# Nanobody mutations against a Pseudomonadota heme-binding protein

Target, a heme-binding protein from Pseudomonadota: MNVRNLLAATAIASLPASPAAAQEALVTYKSLSPEVALDLARATLADCQNRGFQVAVAIVDRFGVTQVLLRDRFAGPHTVSTASGKAWTAVSFRTNTTELNTLSQPGTMQAGIRNLPGSVIIGGGVTVEAAGSLVGAVGVSGAPGGDADEACAKAGIAAIRDKLDF

Starting binder, a nanobody (VHH): QVQLVETGGGLVQPGGSLKLSCAASGSIRDNGLVGWYRQAPGKQRELVATMFGDHVLFSEDSVKGRFTISRDNAKNTVYLQMNSLKPEDTAVYYCNAFLFGRGHADYWGQGTQVTVSS

In silico complex, binder last:
């Protein structure tokens, strides 16, 4: 009575090598579609409007390139570049700008990021992630303080969260 | 997990030079801050210089023009070139790396002694 040797099938071990061991020459990354980026920007703007604030909203991809920029009718002219800078800063450090402000207080090594050209260390820059991957950021400027700017950004992200969970 | 090891300290005459090295046991991403602190006897630790990517972000006023921070990413090493050394530069010099991102991480070396004395 011949017993089939399951060890021979296991010894053949046609298990594929882990892709991580092979080191890929090319990488892929995810960004928001233009349609979802616009939905995010509009939801963010609307939340700030409902709170009584006139803001600019910027959506950037994971490389800090602007996908959408909206400015409310009475938002000050400085809010455009500030919102963009907050979003750029958030993706650059993979960290919300409220958190960066706390981490970068005087006397720490982290304080030096305030001298990095293009950085805006004021609350209102919020990273956007999908399945643990960074896909972009929201920047908001024009509400009374960075916490209020951040709240609008987080509300916008929450409004499109279901689109990111696929 | 990153371990940092400083080398290059020692005794030097005033006006002399030293180059400190900080070797990292793992990759210091270009999204991390790297820098040097020093602590003189009886004094608080003070920031000397910091770098993010290829940008020098901070140099302490008393060392500007004399100390230069640099890095070699292929070797996972950070340097501090210290020129025109003064007795006031006598301290233990510490390497520090701060990695941004979710669950940010703060790594310190054990320090290397620099003594500037005639």

The site was largely helical, with hydrophobic target residues (Phe93, Leu100, Leu103, Met109, Ile113, Leu116) alongside charged ones (Arg94, Glu99, Glu129). Numbering is sequential along each chain, not by an antibody scheme. Nothing was measured experimentally; all structures and binding effects were computational predictions. Each step mutated the parent sequence, meaning the best binder so far, and was compared with it.

## Around target Leu103 and Met109

In step 1, G35W and H104F yielded a looser predicted binder, with no reliable pose. Binder Gly35 in CDR1 had grazed target Met109, and His104 in CDR3 had rested on target Leu103. Tryptophan may have been too bulky, but neither mutation was tested alone.

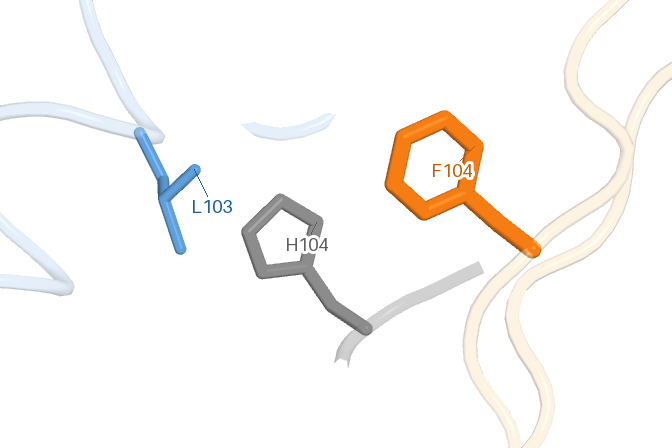
H104F overlaid on the parent pose near target Leu103, with the old side chain gray, the new one orange and target residues blue. Dashes in these pictures mark polar contacts in a single prediction; the discussion ignores those that don't recur across predictions.

Step 2 introduced G53R and H104R, and predicted binding went up sharply. Binder position 104 kept its contact with target Leu103 and added a salt bridge to target Glu99, a pairing suited to arginine's long stem and charged tip. In CDR2, Arg53 brushed target Ser92, where glycine had made no lasting contact. The pair became part of the parent sequence, their individual contributions unresolved.

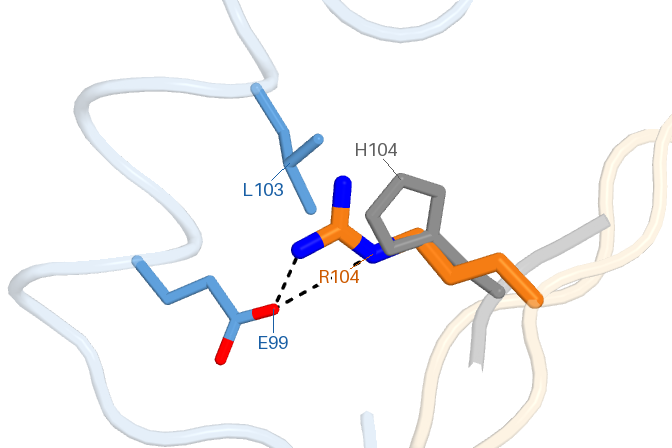
H104R with target Glu99 and Leu103.

With D106N in step 3, predicted affinity was compromised. Asp106 in CDR3 had no stable target contact, whereas the neutral asparagine packed against target Met109, as did binder Tyr37. These added contacts did not explain the decline.

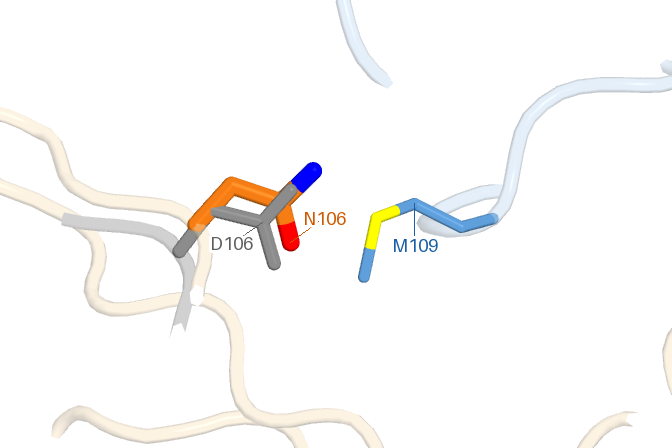
D106N with target Met109.

## The hydrophobic patch and its rim

For the R53L and F100I variant of step 4, predicted affinity fell steeply, and no dependable pose emerged. Binder Phe100 in CDR3 had nestled among target Phe93, Leu100, Leu103, Gln110 and Ile113. A smaller, branched isoleucine might fill that space poorly, though binder Arg53, lightly touching target Ser92, was replaced too.

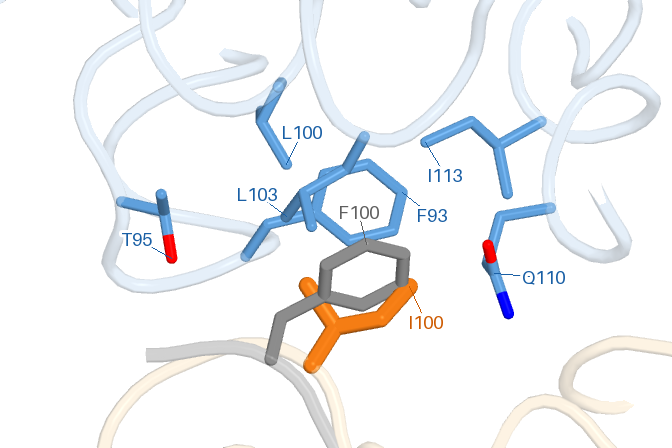
F100I with target Phe93, Leu100, Leu103 and Ile113.

The step 5 variant, D30H with A97M, was predicted to bind worse. Asp30 in CDR1 had formed a salt bridge with target Arg94, while histidine held no contact. Position 97 in CDR3 only skimmed target Met109 before and after, making the lost charge pair a plausible cause.

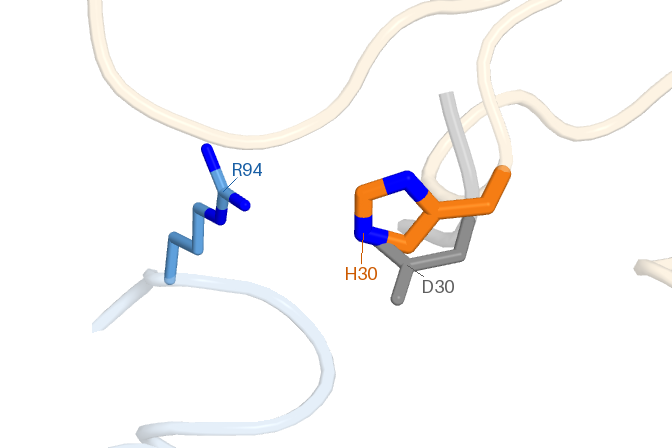
D30H with target Arg94.

Step 6 modified the binder through F100Y and G101S, and its predicted affinity dropped heavily, leaving the pose uncertain. Tyrosine could have pushed a hydroxyl into the largely nonpolar patch. Serine could also have constrained the loop where binder Gly101 made a backbone hydrogen bond to target Thr95.

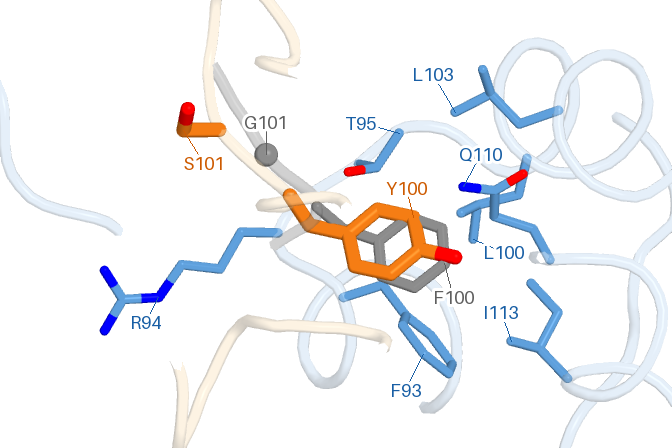
F100Y and G101S with target Phe93, Thr95, Leu100 and Ile113.

In step 7, L57D and F100L yielded a much looser predicted binder that could not be placed reliably. Leu57 in CDR2 had lain against target Gly112 and Leu116, its backbone hydrogen-bonded to target Asn115. Aspartate would bring charge to that greasy surface, while leucine at binder position 100 lacked the ring's breadth.

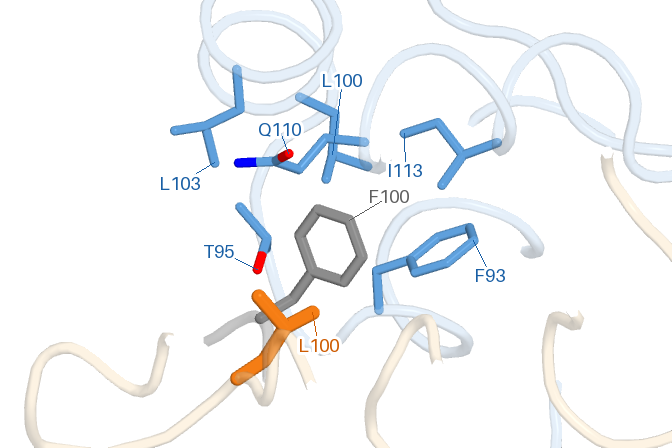
F100L overlaid on the parent pose near target Phe93, Leu100, Leu103 and Ile113.

Step 8 tried R102L in CDR3, and predicted binding went down. The arginine had just reached target Arg94 and Glu129; leucine only grazed the latter. Even a loosely placed positive charge may have helped near that glutamate.

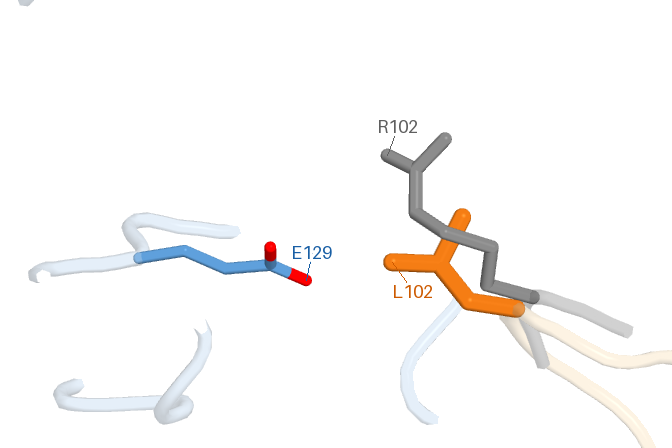
R102L with target Glu129.

With F98Y and F100L in step 9, predicted affinity was severely compromised and the pose was unresolved. Binder Phe98 in CDR3 had leaned on target Gln110 and now carried a hydroxyl. The mutation shared with step 7 cast suspicion on losing the ring of binder Phe100, without isolating it.

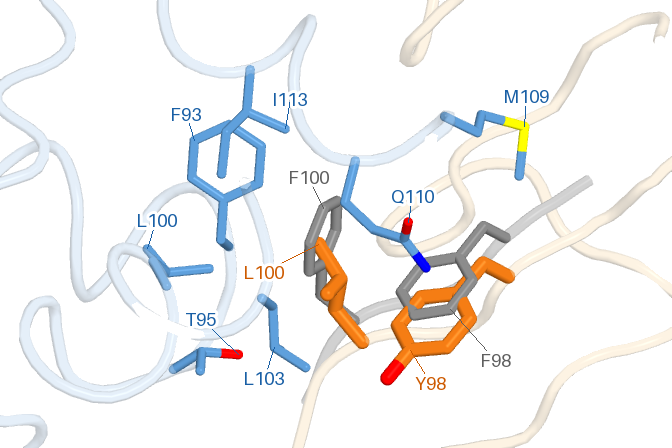
F98Y and F100L with target Phe93, Leu100, Gln110 and Ile113.

For L33R in step 10, predicted affinity fell sharply, with no trustworthy pose. Leu33 in CDR1 had packed against target Met109, Gln110 and Ile113. This mostly nonpolar spot probably could not accommodate a longer, charged side chain.

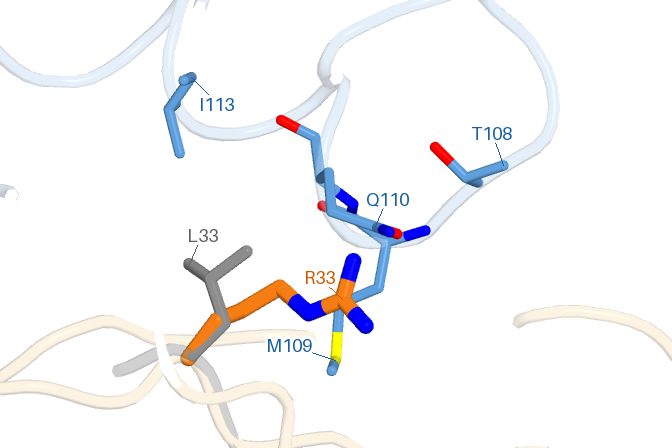
L33R overlaid on the parent pose near target Met109, Gln110 and Ile113.

The R102Y variant of step 11 was predicted to bind worse. Tyrosine kept neither of the arginine's faint contacts with target Arg94 and Glu129. Like leucine, it removed a positive charge near the glutamate, suggesting that size was no substitute.

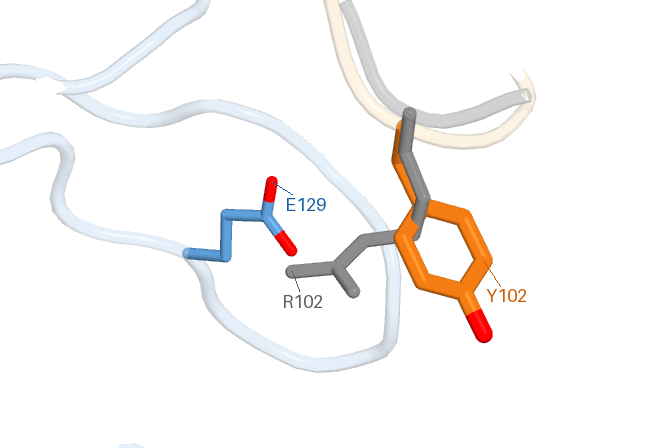
R102Y with target Glu129.

## Around target Gly112 and Arg94

Step 12 modified the binder through F58E, and its predicted affinity rose. Phe58 in CDR2 had made no persistent target contact, whereas glutamate packed against target Gly112 and hydrogen-bonded to its backbone, which glycine leaves accessible. Elsewhere, binder Arg53 settled against target Ser92, and Tyr37 and Trp108 replaced Asn96 as binder contacts for target Met109. The new hydrogen bond plausibly contributed, and F58E was carried forward.

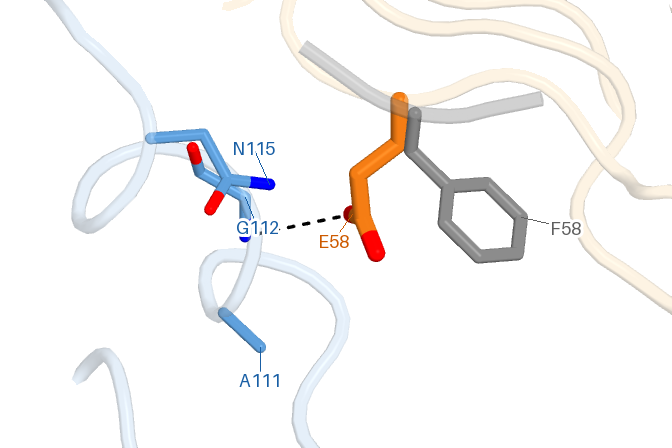
F58E with target Ala111, Gly112 and Asn115.

In step 13, F100S and G101R yielded a far looser predicted binder without a credible pose. Serine would leave the hydrophobic patch largely unfilled. Arginine replaced the flexible binder glycine bonded to target Thr95 and may have been repelled by target Arg94.

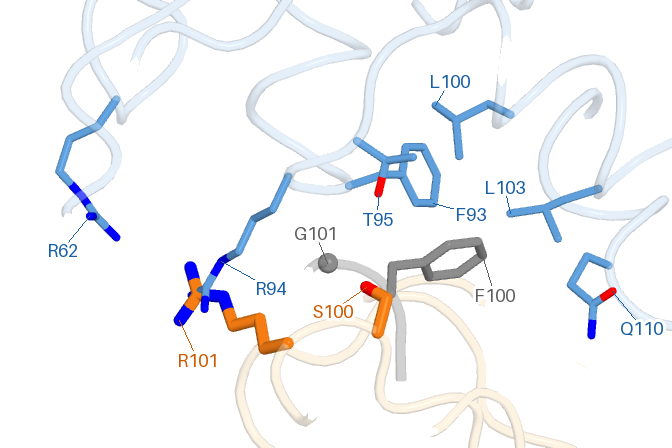
F100S and G101R overlaid on the parent pose near target Phe93, Arg94, Thr95 and Leu100.

Step 14 combined R53Y and L57F, and predicted binding went down steeply, with the pose in doubt. Binder Arg53 had by then been hydrogen-bonding to the backbone of target Ser92, while Leu57 fitted against target Gly112, Ile113 and Leu116. Either rigid ring might have disrupted those contacts.

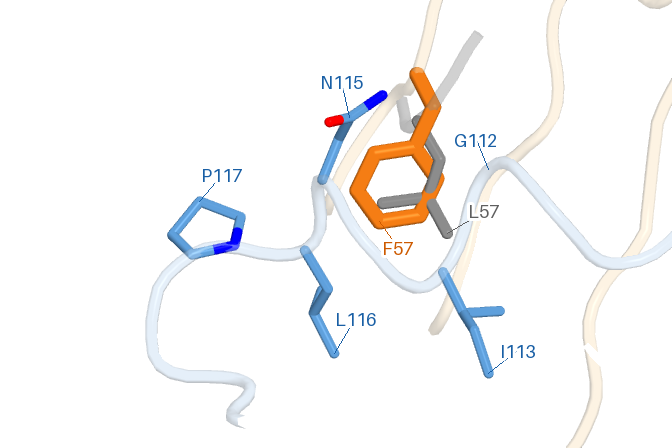
L57F with target Gly112, Ile113, Asn115 and Leu116.

With D30E and L33I in step 15, predicted affinity was compromised. Binder Asp30 only brushed target Ser92 and Arg94 in this parent sequence, and the longer glutamate formed a salt bridge with the arginine. Isoleucine retained leucine's contacts with target Gln110 and Ile113, so the contacts left the loss unexplained.

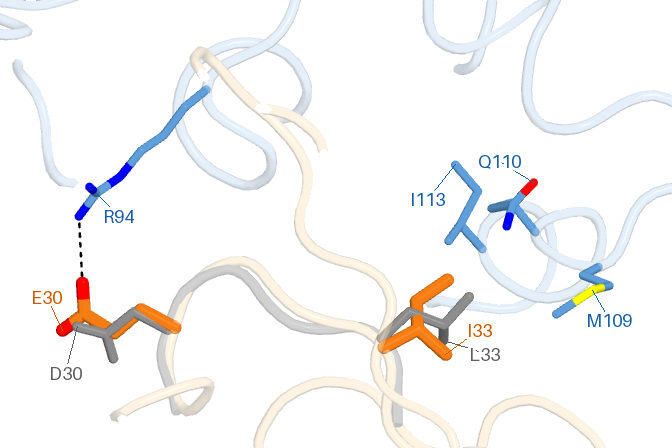
D30E and L33I with target Arg94, Gln110 and Ile113.

For G32A with D106N in step 16, predicted affinity rose. Position 32 in CDR1 had no steady target contact either way, and binder position 106 still only skimmed target Met109. Binder Asp30 regained its salt bridge to target Arg94, although binder Arg29 also approached that like charge. Alanine may have steadied CDR1, but it was never tested alone, and the parent sequence had changed since D106N fared worse in step 3. Both mutations were kept.

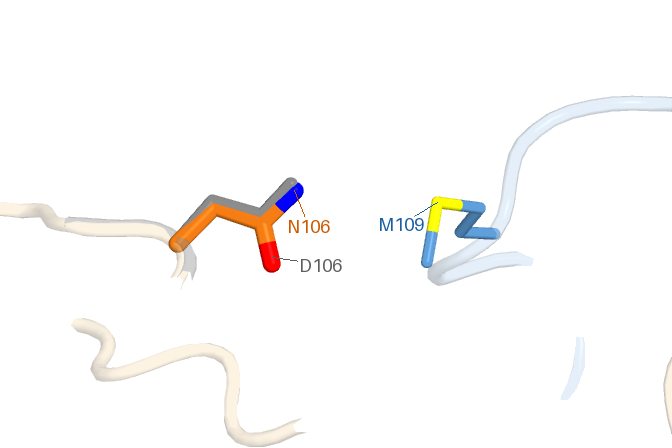
D106N with target Met109.

The step 17 variant, G101N with R102S, was predicted to bind worse. At binder position 101, asparagine packed on target Arg94, but the backbone hydrogen bond to target Thr95 disappeared. Binder Arg102 had been forming a salt bridge with target Glu129, which serine could not replace. Either loss could have mattered.

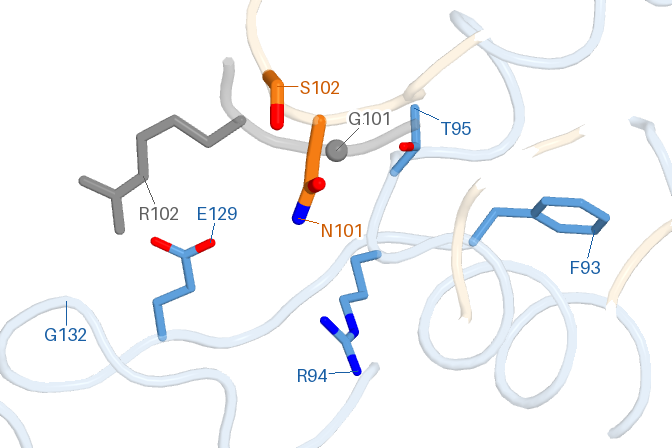
G101N and R102S with target Arg94, Thr95 and Glu129.

## The whole interface

The best design came from step 16 and carried G32A, G53R, F58E, H104R and D106N. It had a confidently modelled interface and was predicted to bind far better than the starting nanobody.

Its sequence: QVQLVETGGGLVQPGGSLKLSCAASGSIRDNALVGWYRQAPGKQRELVATMFRDHVLESEDSVKGRFTISRDNAKNTVYLQMNSLKPEDTAVYYCNAFLFGRGRANYWGQGTQVTVSS

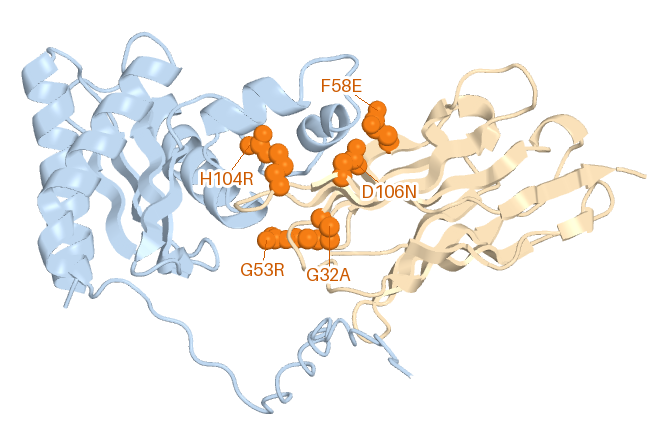
The final complex, with the target pale blue, the binder pale orange and side chains differing from the start as orange spheres.

## What the target wants

The predictions favored a hydrophobic center: binder Phe100 in the patch around target Phe93, Leu100 and Ile113, flanked by binder Leu33, Phe52, Leu57 and Phe98. Every variant replacing Phe100 or Leu57 fared far worse, though each carried a second mutation. Arginine at binder position 33 was enough on its own for a large predicted loss.

Around that center, they favored matched polar groups: binder Asp30 by target Arg94, binder Arg102 by target Glu129, and binder Arg53 and Glu58 hydrogen-bonding to the target backbone at Ser92 and Gly112. Binder Gly101 preserved the backbone bond to target Thr95. Binder Arg104 lay against target Leu103, although its salt bridge to target Glu99 was absent from the final model.

The predictions argued against putting charge in the hydrophobic center, trading binder Arg102 for a neutral residue, or treating extra contact with target Met109 as a sign of improvement.